# Designing an antibody Fv against the restriction enzyme NspV

The binder covers a patch of NspV, a type II restriction enzyme from Nostoc sp., made up of one face of a helix, the proline- and leucine-rich loop before it, and a short segment from further along the chain. All structures and binding effects described here are computed predictions, not laboratory measurements.

Target sequence: TILTIEALRTEAAIFSAAESIHPEPLLYGVTDGKAVGTYIEQKFRLYLKEHYEFVQGNSASGIDFPGLLVDVKVTSIRQPQSSCPFKSARQKIFGLGYSLLIFVYDKIDNSTNRTATLNILHTIYVSAERTADFQMTRGIRNILANEGNKDDLIAFMSDRNLPVDEIEAGNVADEILRNPPMQGFLTISNALQWRLQYGRVIERAGQEDGILTVYRNNP

Starting Fv: VH: QVQLVESGGGVVQPGRSLRLSCTASGFTFSDYAMHWVRQAPAKGLEWVAVIWYDGSNKYYADSVKGRFTFSRDNSQDTLYLQLNSLRPEDTAVYYCARHPLYSGSKYPAFDIWGQGTMVTVSS VL: AIRMTQSPSSFSASTGDRVTITCRASQDISSYVAWYQQKSGKAPKFLIYAASTLQSGVPSRFSGSGSGTDFTLTINSLQSEDFATYYCQQYYSTPYTFGQGTRVEIT

Predicted structure:
């Protein structure tokens, strides 16, 4: 069966429920979030391969489902964040260029049995246009609502240290005026790679168009 | 044909070292966790170690921890077990075994085993 | 470590017999039990996992049951190729321990 975004979301919910009760002896005592994330991403991919056909991502592309333009992120509820490759400063305004499927876990170690359980508290789908930076898009949308011009946009981007030169800033400002961005809901920090923070999408899931609750285990 | 083939066994004196290999064929090696299990002559099975599909995590039985080192080379579809400071109680047939991470809604155990390689530690 | 105790250690049987082997865990291990068959000089062969799920290609005369601490492997009508040693294994937590084995011999 060919994998669709609808099937991906349905299967992510089923997978989340199963993993929340499955004891994992190989994760006991593991504190490295990247190791936990890689393990769950591998299991989810193998879970899907049993019944679905899809193009698999590679290390250079940075996304797990390039045929669907979806990337999977696995993060702890205690500090829900991850990184992705920097492609363009425009991503803070217009979005990453792909959608996110986010598994948010709370890892619980059982010292008696020497097992871990990854209690998946949230599984969230964020559409590509909602992956832009919250503060950047809020500021830009406020400028547009007050009939700001190209110079106002350029000044704002400069004030917020958007990593663009003068020519690129002008081009981005022209693009904003032609095609105003939607409100983004990530926090995206400038670093060697983008640092994506998910606190806001966790809070707003199911309450915003394009930010969908796929699974919730919140007693 | 799915296959695992161990090699590198032999007769050695206590305190010496051996390196065992296990070569995989007929499946995507990098999709599987792999294990070593040993069996002393006329005895039962004893689990020795596991290594994750990408080599990132490893766990060892207490009886071998600190002496044995497990590694894998996914470009050559090969496992290695370095046996250091060997003792007579390490005498056994050593098997490599494949562990699928997932099968439908179930969590399987060791579905494919090699034929084993004999390690004898005697003075 | 979780101990797995098999019973009996050995017994004799004839073709056509119903054979029952039990395995007791030293603690609750849910259904994380596998069963293996081993013939002399050969590697173990995977039969059953998750206490009761038959591996692909295993004859239907084999069945497994149990949950918690008590588990059973049953061979409903013993065939000549079934004379072997059988091991249970827990894979609930490391170290993954095996039972001591049960030898099924021809009468």
């Amino acid at each position: 069966t060919i994998l669709t975004i609808e099937a991906l979301r349905t299967e992510a919910a089923i997978f989340s429920a199963a993993e929340s009760i499955h004891p994992e002896p190989l994760l006991y005592g593991v504190t490295d979030g990247k190791a936990v994330g890689t393990y769950i991403e591998q299991k989810f991919r193998l879970y899907l391969k049993e019944h679905y056909e899809f193009v698999q991502g590679n290390s250079a592309s940075g996304i797990d489902f390039p045929g669907l333009l979806v990337d999977v992120k696995v993060t702890s509820i205690r500090q829900p964040q991850s990184s992705c490759p920097f492609k363009s400063a425009r991503q803070k305004i217009f979005g990453l260029g792909y959608s996110l499927l986010i598994f948010v876990y709370d890892k619980i170690d059982n010292s008696t049995n020497r097992t871990a359980t990854l209690n998946i508290l949230h599984t969230i789908y964020v559409s590509a246009e909602r992956t832009a930076d919250f503060q950047m898009t809020r500021g830009i949308r406020n400028i547009l609502a007050n009939e700001g011009n190209k110079d106002d946009l350029i000044a704002f981007m400069s004030d917020r240290n958007l990593p663009v030169d003068e020519i690129e800033a002008g081009n981005v400002a022209d693009e904003i005026l032609r095609n105003p961005p939607m409100q983004g809901f990530l926090t995206i920090s400038n670093a060697l790679q983008w640092r994506l923070q998910y606190g806001r999408v966790i809070e707003r899931a199911g309450q915003e168009d394009g930010i969908l609750t796929v699974y919730r285990n919140n007693p | 044909q799915v296959q695992l083939v161990e090699s590198g066994g032999g007769v050695v004196q206590p305190g010496r070292s051996l390196r065992l290999s296990c070569t995989a064929s007929g499946f995507t090696f990098s999709d599987y966790a792999m294990h070593w299990v040993r069996q002393a002559p006329a005895k039962g099975l004893e689990w020795v170690a596991v290594i994750w599909y990408d080599g990132s995590n490893k766990y060892y039985a207490d009886s071998v921890k600190g002496r044995f080192t497990f590694s894998r080379d996914n470009s050559q579809d090969t496992l290695y077990l370095q046996l250091n400071s060997l003792r007579p109680e390490d005498t056994a047939v050593y098997y490599c075994a494949r562990h699928p991470l997932y099968s439908g809604s179930k969590y399987p155990a060791f579905d494919i085993w090699g034929q084993g390689t004999m390690v004898t530690v005697s003075s | 470590a979780i101990r797995m105790t098999q019973s009996p250690s050995s017994f004799s049987a004839s073709t056509g017999d119903r054979v029952t082997i039990t395995c007791r865990a030293s603690q609750d291990i849910s259904s994380y039990v596998a069963w293996y068959q081993q013939k002399s000089g050969k590697a173990p062969k995977f039969l059953i996992y998750a206490a009761s799920t038959l591996q692909s290609g295993v004859p239907s005369r084999f069945s497994g049951s149990g949950s918690g601490t008590d588990f059973t492997l049953t061979i409903n009508s013993l065939q000549s190729e079934d004379f072997a040693t059988y091991y249970c294994q827990q894979y609930y937590s490391t170290p993954y321990t095996f039972g001591q084995g049960t030898r099924v011999e021809i009468t």

Residues are numbered sequentially along each chain, not by an antibody numbering scheme.

## 1. Heavy-chain L101Y/P108G

Heavy-chain L101Y/P108G, in CDR-H3, is predicted to bind better than the starting design and is carried forward. The starting Fv cannot be placed reliably on the target, whereas this variant settles with heavy-chain Y101 against target L46 on the helix. Heavy-chain G108 makes no lasting contact. Replacing proline with glycine may let the loop take a more suitable shape, but neither mutation is tested alone.

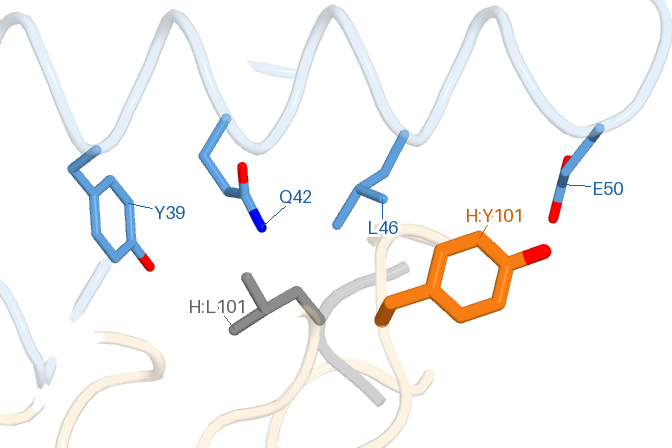
Heavy-chain L101Y, with the old side chain in gray, the new one in orange, and target Y39, Q42, L46 and E50 in blue. Dashes in these pictures mark polar contacts in a single prediction; a bond that most other predictions lack is treated as absent in the text.

## 2. Light-chain S93G

With light-chain S93G, computed binding goes down, so serine stays. This CDR-L3 residue hydrogen-bonds to the backbone of target N113 and rests against target R114. With glycine, the Fv has no dependable placement, perhaps because the hydroxyl is gone or the loop is looser.

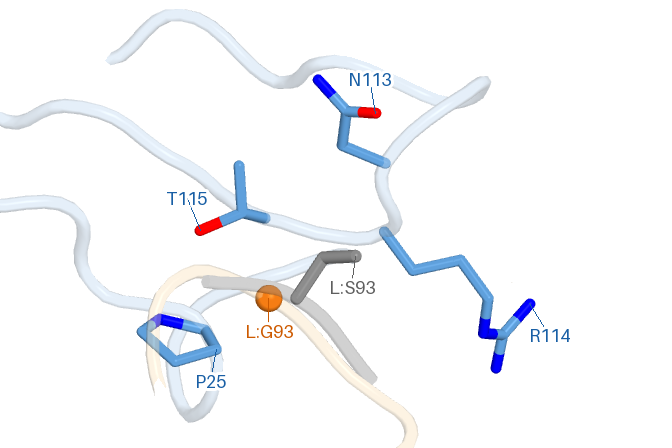
Light-chain S93G with target P25, N113, R114 and T115.

## 3. Heavy-chain Y101L/S103T

Heavy-chain Y101L/S103T ranks slightly higher and becomes the best design so far. The restored leucine meets target L46 as tyrosine did, so that contact does not need an aromatic ring. Heavy-chain T103 grazes target H22, where serine had no consistent partner. These small differences do not clearly explain the gain.

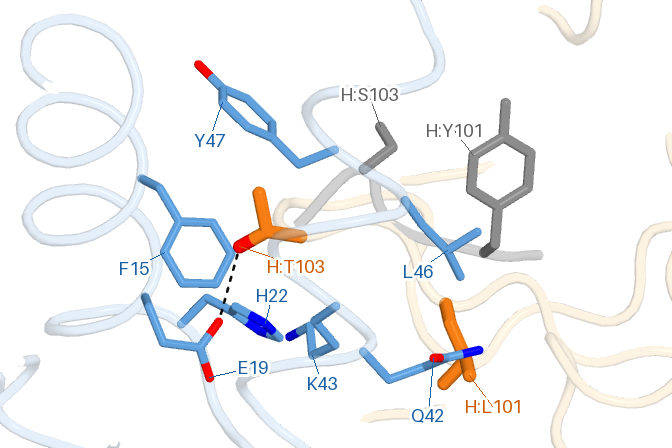
Heavy-chain Y101L/S103T with target F15, H22, K43, L46 and Y47.

## 4. Heavy-chain W52F/light-chain Y92Q

Heavy-chain W52F/light-chain Y92Q is predicted to be severely damaging and is dropped. Heavy-chain W52, in CDR-H2, spans target L27, V30, A35 and Y39, bridging loop and helix. Light-chain Y92 lies against target P23, N113 and T115, and its backbone hydrogen-bonds to T115. The variant has no reliable pose. Both replacements remove aromatic surface, and either could be responsible.

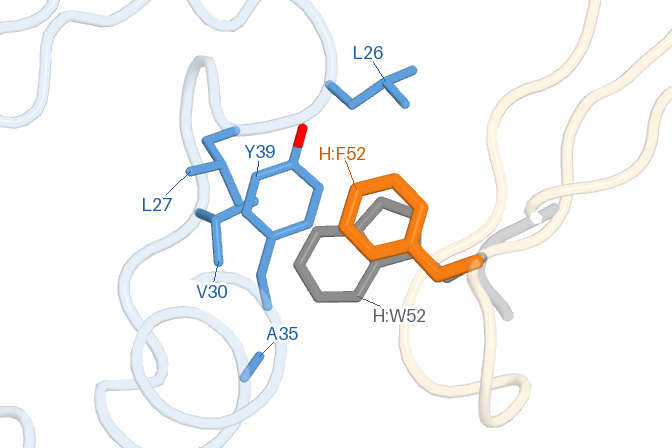
Heavy-chain W52F with target L26, L27, V30, A35 and Y39.

## 5. Heavy-chain T103S/Y107F

Computed binding goes up slightly with heavy-chain T103S/Y107F, and both mutations are kept. Heavy-chain position 103 exchanges a glancing contact with target H22 for equally faint ones with F15, K43 and Y47. Phenylalanine still meets target H22, but gives up tyrosine's contact with K43 and hydrogen bond to Y39. Heavy-chain Y102 gains a contact with target E50, which may help offset those losses.

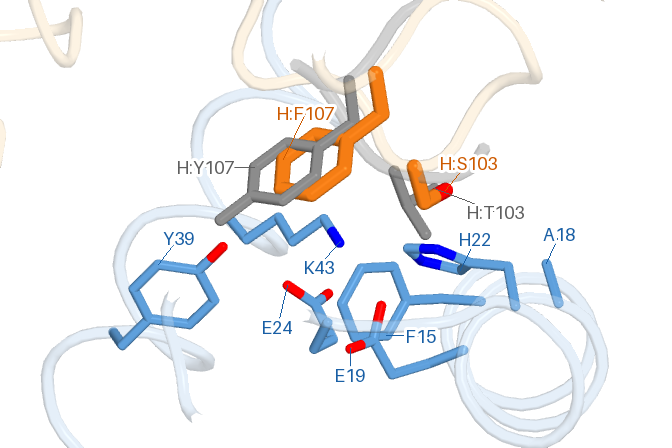
Heavy-chain T103S/Y107F with target F15, H22, Y39 and K43.

## 6. Heavy-chain P100G/F107Y

Heavy-chain P100G/F107Y ranks far lower and is discarded. Beforehand, heavy-chain F107 touches target H22 and heavy-chain P100 has no stable contact; afterwards, the Fv's position is uncertain. Because earlier designs accommodate tyrosine at 107, suspicion falls on losing the proline, whose rigid ring may hold CDR-H3 in shape.

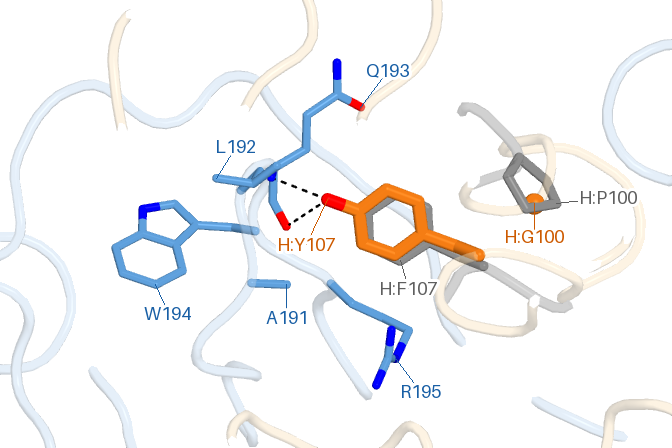
Heavy-chain P100G/F107Y, with the previous binder overlaid on the new pose, beside target A191 to R195.

## 7. Heavy-chain N57M/light-chain S93N

The heavy-chain N57M/light-chain S93N variant is predicted to bind far worse and is set aside. Heavy-chain N57 has no regular partner, while light-chain S93 hydrogen-bonds to the backbone of target N113. As with glycine at light-chain 93, no convincing pose remains. This suggests that serine's small size and hydroxyl matter, although the methionine could also contribute.

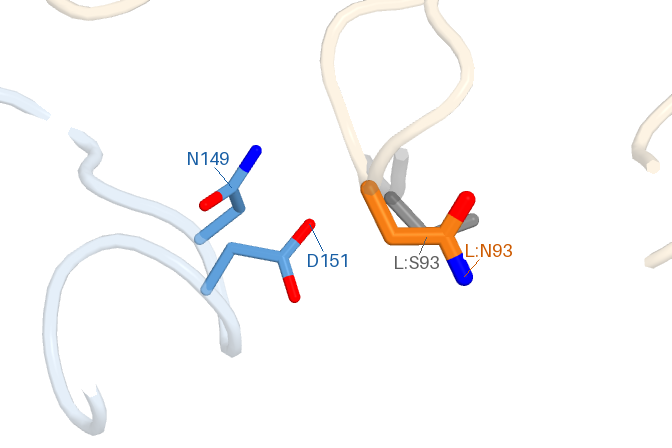
Light-chain S93N, with the previous binder overlaid on the new pose, beside target N149 and D151.

## 8. Heavy-chain F107Y/light-chain Y96W

Heavy-chain F107Y/light-chain Y96W is predicted to be advantageous, giving a new best design so far. Where phenylalanine met only target H22, tyrosine also reaches E24 and K43 and hydrogen-bonds to E24 and Y39. In CDR-L3, the larger tryptophan covers target L26 as well as P25, a plausible match for this nonpolar stretch. Light-chain Y32 and T94 gain contacts with target H22 and P25, respectively. The credit cannot be divided between the two mutations.

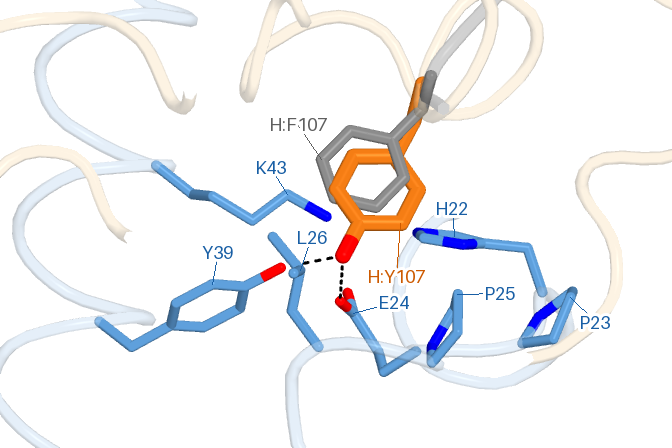
Heavy-chain F107Y with target H22, E24, Y39 and K43.

## 9. Heavy-chain Y59W/light-chain W96Y

Computed binding goes down with heavy-chain Y59W/light-chain W96Y, and neither mutation is kept. Heavy-chain Y59, in CDR-H2, hydrogen-bonds to the backbone of target L26 and Y28. Tryptophan keeps the packing against target L26 and adds V30, but lacks the hydroxyl and loses those bonds. Light-chain position 96 also lets go of target L26, and light-chain T94 of target P25, so either chain could account for the decline.

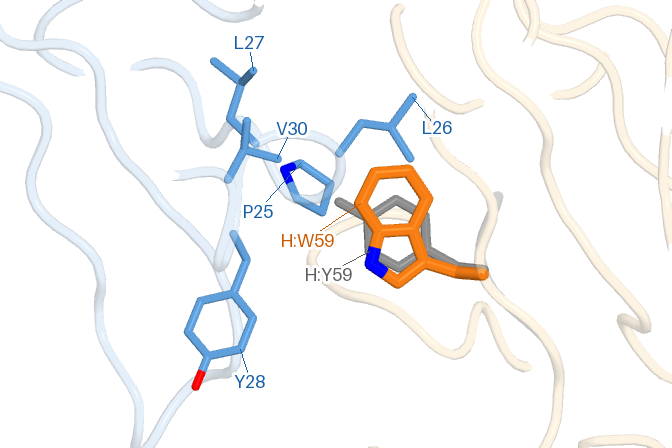
Heavy-chain Y59W with target L26, Y28 and V30.

## 10. Heavy-chain N57I/light-chain W96Y

Heavy-chain N57I/light-chain W96Y ranks lower and is not retained. Isoleucine reaches target V30, which asparagine did not, while heavy-chain W52 loses that contact. Heavy-chain Y53 picks up target T38, and heavy-chain S103 picks up target F15 and Y47. Light-chain positions 96 and 94 again lose target L26 and P25, respectively, which may outweigh the additions.

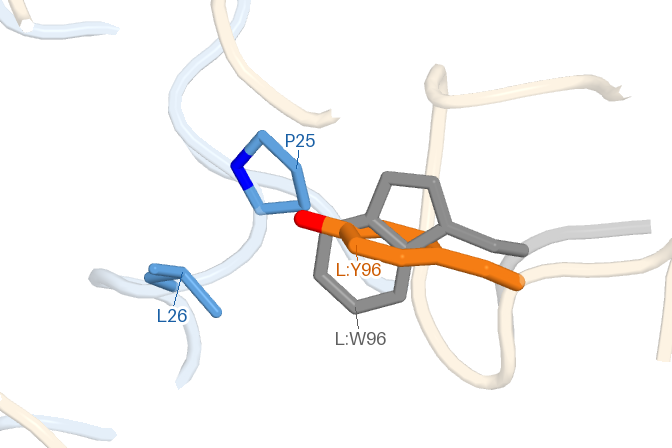
Light-chain W96Y with target P25 and L26.

## 11. Heavy-chain Y107W/light-chain W96Y

Heavy-chain Y107W/light-chain W96Y is predicted to be tolerated, ranking about level with the best design so far, which stands. The new tryptophan lies against target H22 and P23, giving up E24, K43 and the hydrogen bond to Y39. The light chain loses the same contacts as in variant 10. The broader ring at heavy-chain 107 might compensate, but the contacts alone do not explain the even result.

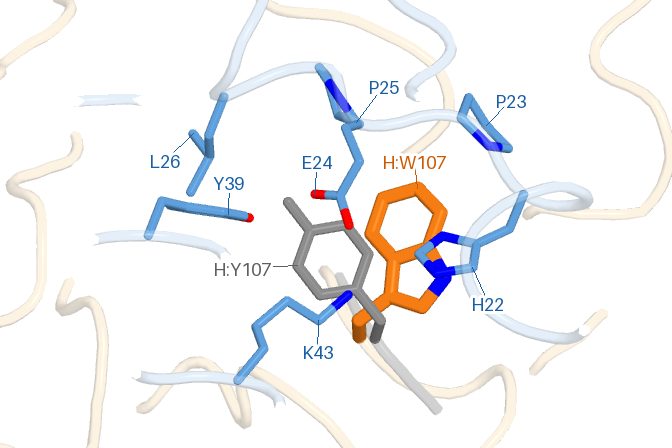
Heavy-chain Y107W with target H22, P23, E24, Y39 and K43.

## 12. Heavy-chain N57T/light-chain W96Y

With heavy-chain N57T/light-chain W96Y, the Fv is predicted to bind worse, and the pair is dropped. Threonine only brushes target V30, little advance on the unengaged asparagine, and light-chain Y96 keeps target P25 but not L26. Heavy-chain S103 gains target F15, while heavy-chain Y107 loses its packing and hydrogen bond with target E24. Poorer coverage of the target loop is a plausible cause.

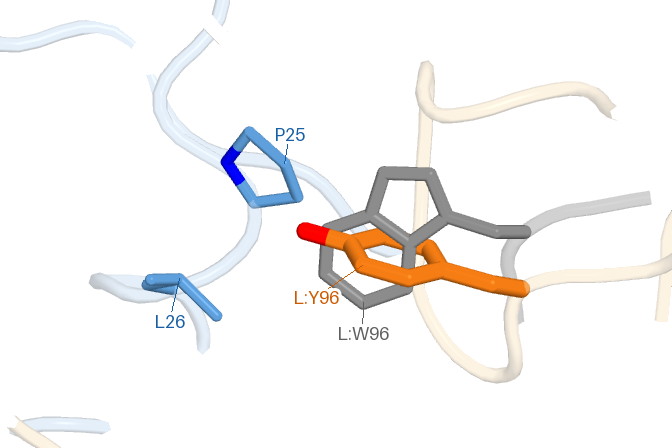
Light-chain W96Y beside target P25 and L26.

## 13. Heavy-chain A33F

Heavy-chain A33F leaves computed binding about unchanged and is not adopted here. In CDR-H1, alanine scarcely reaches target L26, whereas phenylalanine sits against both L26 and Y39. Heavy-chain Y53 gains target T38, and heavy-chain L101 gains target Q42 and K43. However, heavy-chain W52 loses its packing with target L26 and V30 and its hydrogen bond to the L26 backbone. Filling the space appears to trade one set of contacts for another.

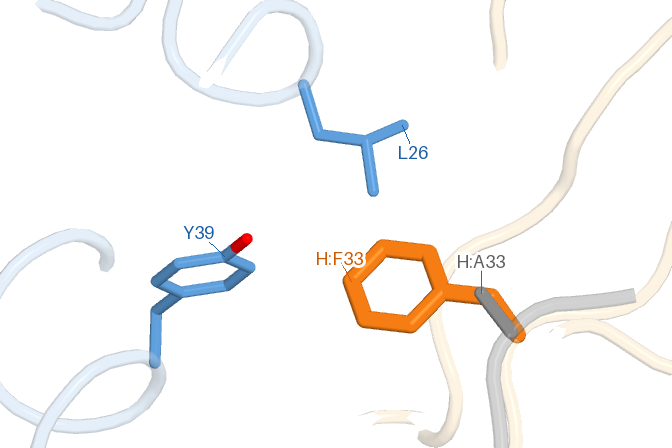
Heavy-chain A33F with target L26 and Y39.

## 14. Heavy-chain A33F/N57I/light-chain W96F

Computed binding goes up with heavy-chain A33F/N57I/light-chain W96F, and all three are carried forward. Heavy-chain F33 again extends to target L26 and Y39, and heavy-chain I57 adds a contact with target V30. Light-chain F96 preserves tryptophan's contacts with target P25 and L26. Elsewhere, light-chain Y32 gains a hydrogen bond to the target P23 backbone, while losses include the salt bridge between heavy-chain D31 and target K49.

Neither heavy-chain mutation brought an improvement in its earlier setting. The gain may come from phenylalanine at light-chain 96 or from the three nonpolar side chains fitting together.

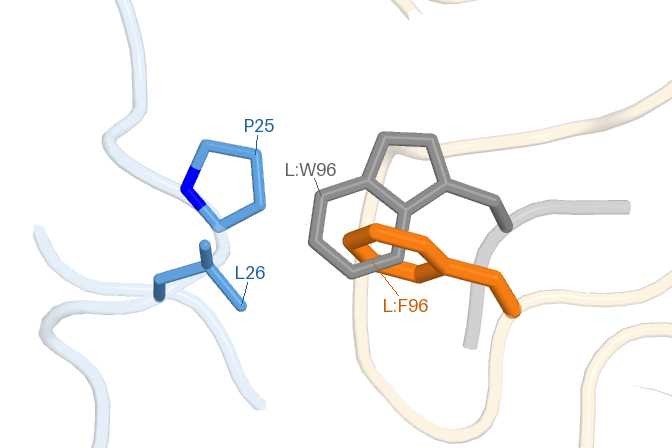
Light-chain W96F with target P25 and L26.

## 15. Heavy-chain F33Y/G108D/light-chain S30R

Heavy-chain F33Y/G108D/light-chain S30R ranks slightly lower and is not kept. Tyrosine holds target L26 but loses Y39, possibly because its hydroxyl fits poorly. Heavy-chain position 108 still has no persistent contact, and the CDR-L1 arginine just grazes target P23, where serine had no partner. Heavy-chain W52 regains its hydrogen bond to the target L26 backbone, but light-chain Y32 loses its bond to target P23. No single cause is isolated.

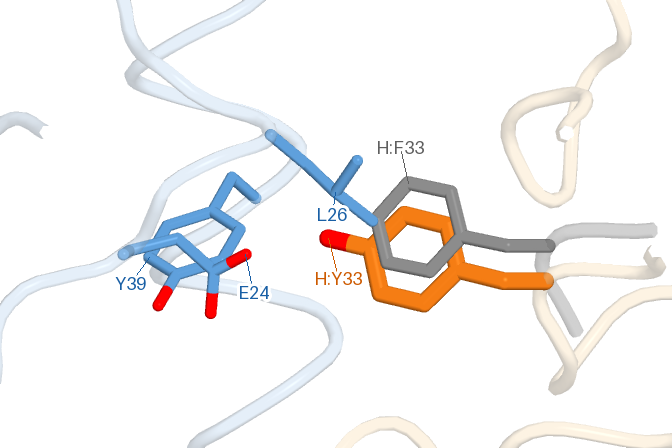
Heavy-chain F33Y with target E24, L26 and Y39.

## 16. Heavy-chain S103L/light-chain S30R

Heavy-chain S103L/light-chain S30R is predicted to be slightly damaging, so both serines remain. Neither serine engages the target consistently, whereas leucine lies against target F15, A18 and Y47, and arginine hydrogen-bonds to the target I21 backbone. In exchange, heavy-chain Y102 loses target Y47, heavy-chain Y107 loses target H22, and light-chain Y32 loses its bond to target P23. The larger side chains may displace neighbors that are already well placed.

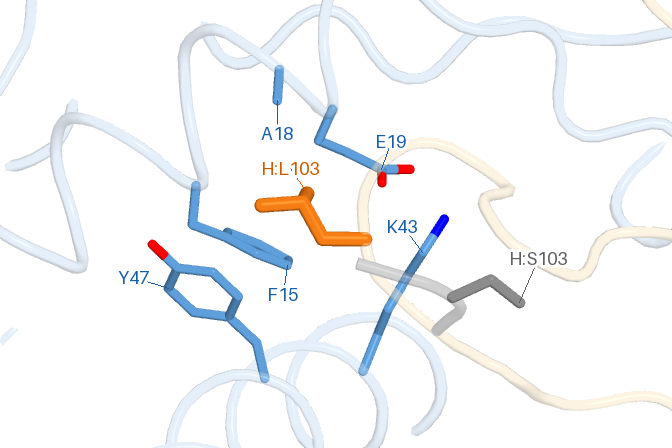
Heavy-chain S103L, with the previous binder overlaid on the new pose, beside target F15, A18 and Y47.

## What NspV wants from a binder

Variant 14 is the best design overall, ranking far above the start with a confidently predicted interface. Its net mutations are heavy-chain A33F/N57I/P108G and light-chain Y96F.

Final Fv: VH: QVQLVESGGGVVQPGRSLRLSCTASGFTFSDYFMHWVRQAPAKGLEWVAVIWYDGSIKYYADSVKGRFTFSRDNSQDTLYLQLNSLRPEDTAVYYCARHPLYSGSKYGAFDIWGQGTMVTVSS VL: AIRMTQSPSSFSASTGDRVTITCRASQDISSYVAWYQQKSGKAPKFLIYAASTLQSGVPSRFSGSGSGTDFTLTINSLQSEDFATYYCQQYYSTPFTFGQGTRVEIT

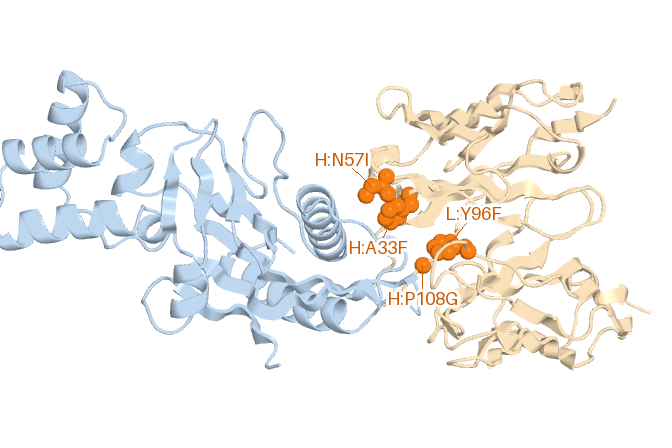
The final complex, with the target in pale blue, the binder in pale orange, and side chains that differ from the start as orange spheres.

The predictions favor nonpolar and aromatic side chains around the target loop from P25 to V30. Light-chain F96 covers target P25 and L26, heavy-chain F33 and V50 also meet target L26, and heavy-chain I57 reaches target V30. Heavy-chain W52 links target L27 to A35 and Y39. Heavy-chain Y53, L101 and Y102 continue along the target helix from T38 to E50, while an aromatic residue at heavy-chain 107 rests on target H22.

Around this core, they favor hydroxyl-bearing residues that hydrogen-bond to the target backbone: heavy-chain Y59 to target L26 and Y28, light-chain Y32 to target P23, and light-chain S93 to target N113. Light-chain Y92 and T94 complete the contacts with target N113 to T115. Proline at heavy-chain 100 and glycine at 108 appear useful for loop shape.

The predictions argue most directly against replacing light-chain S93. Evidence from combined mutations also counsels against changing heavy-chain W52, Y59 or P100 or light-chain Y92, and generally against tyrosine at light-chain 96. Bulky residues at heavy-chain 103 and light-chain 30 bring no predicted benefit in the combinations tried, so each new contact should be weighed against those it displaces.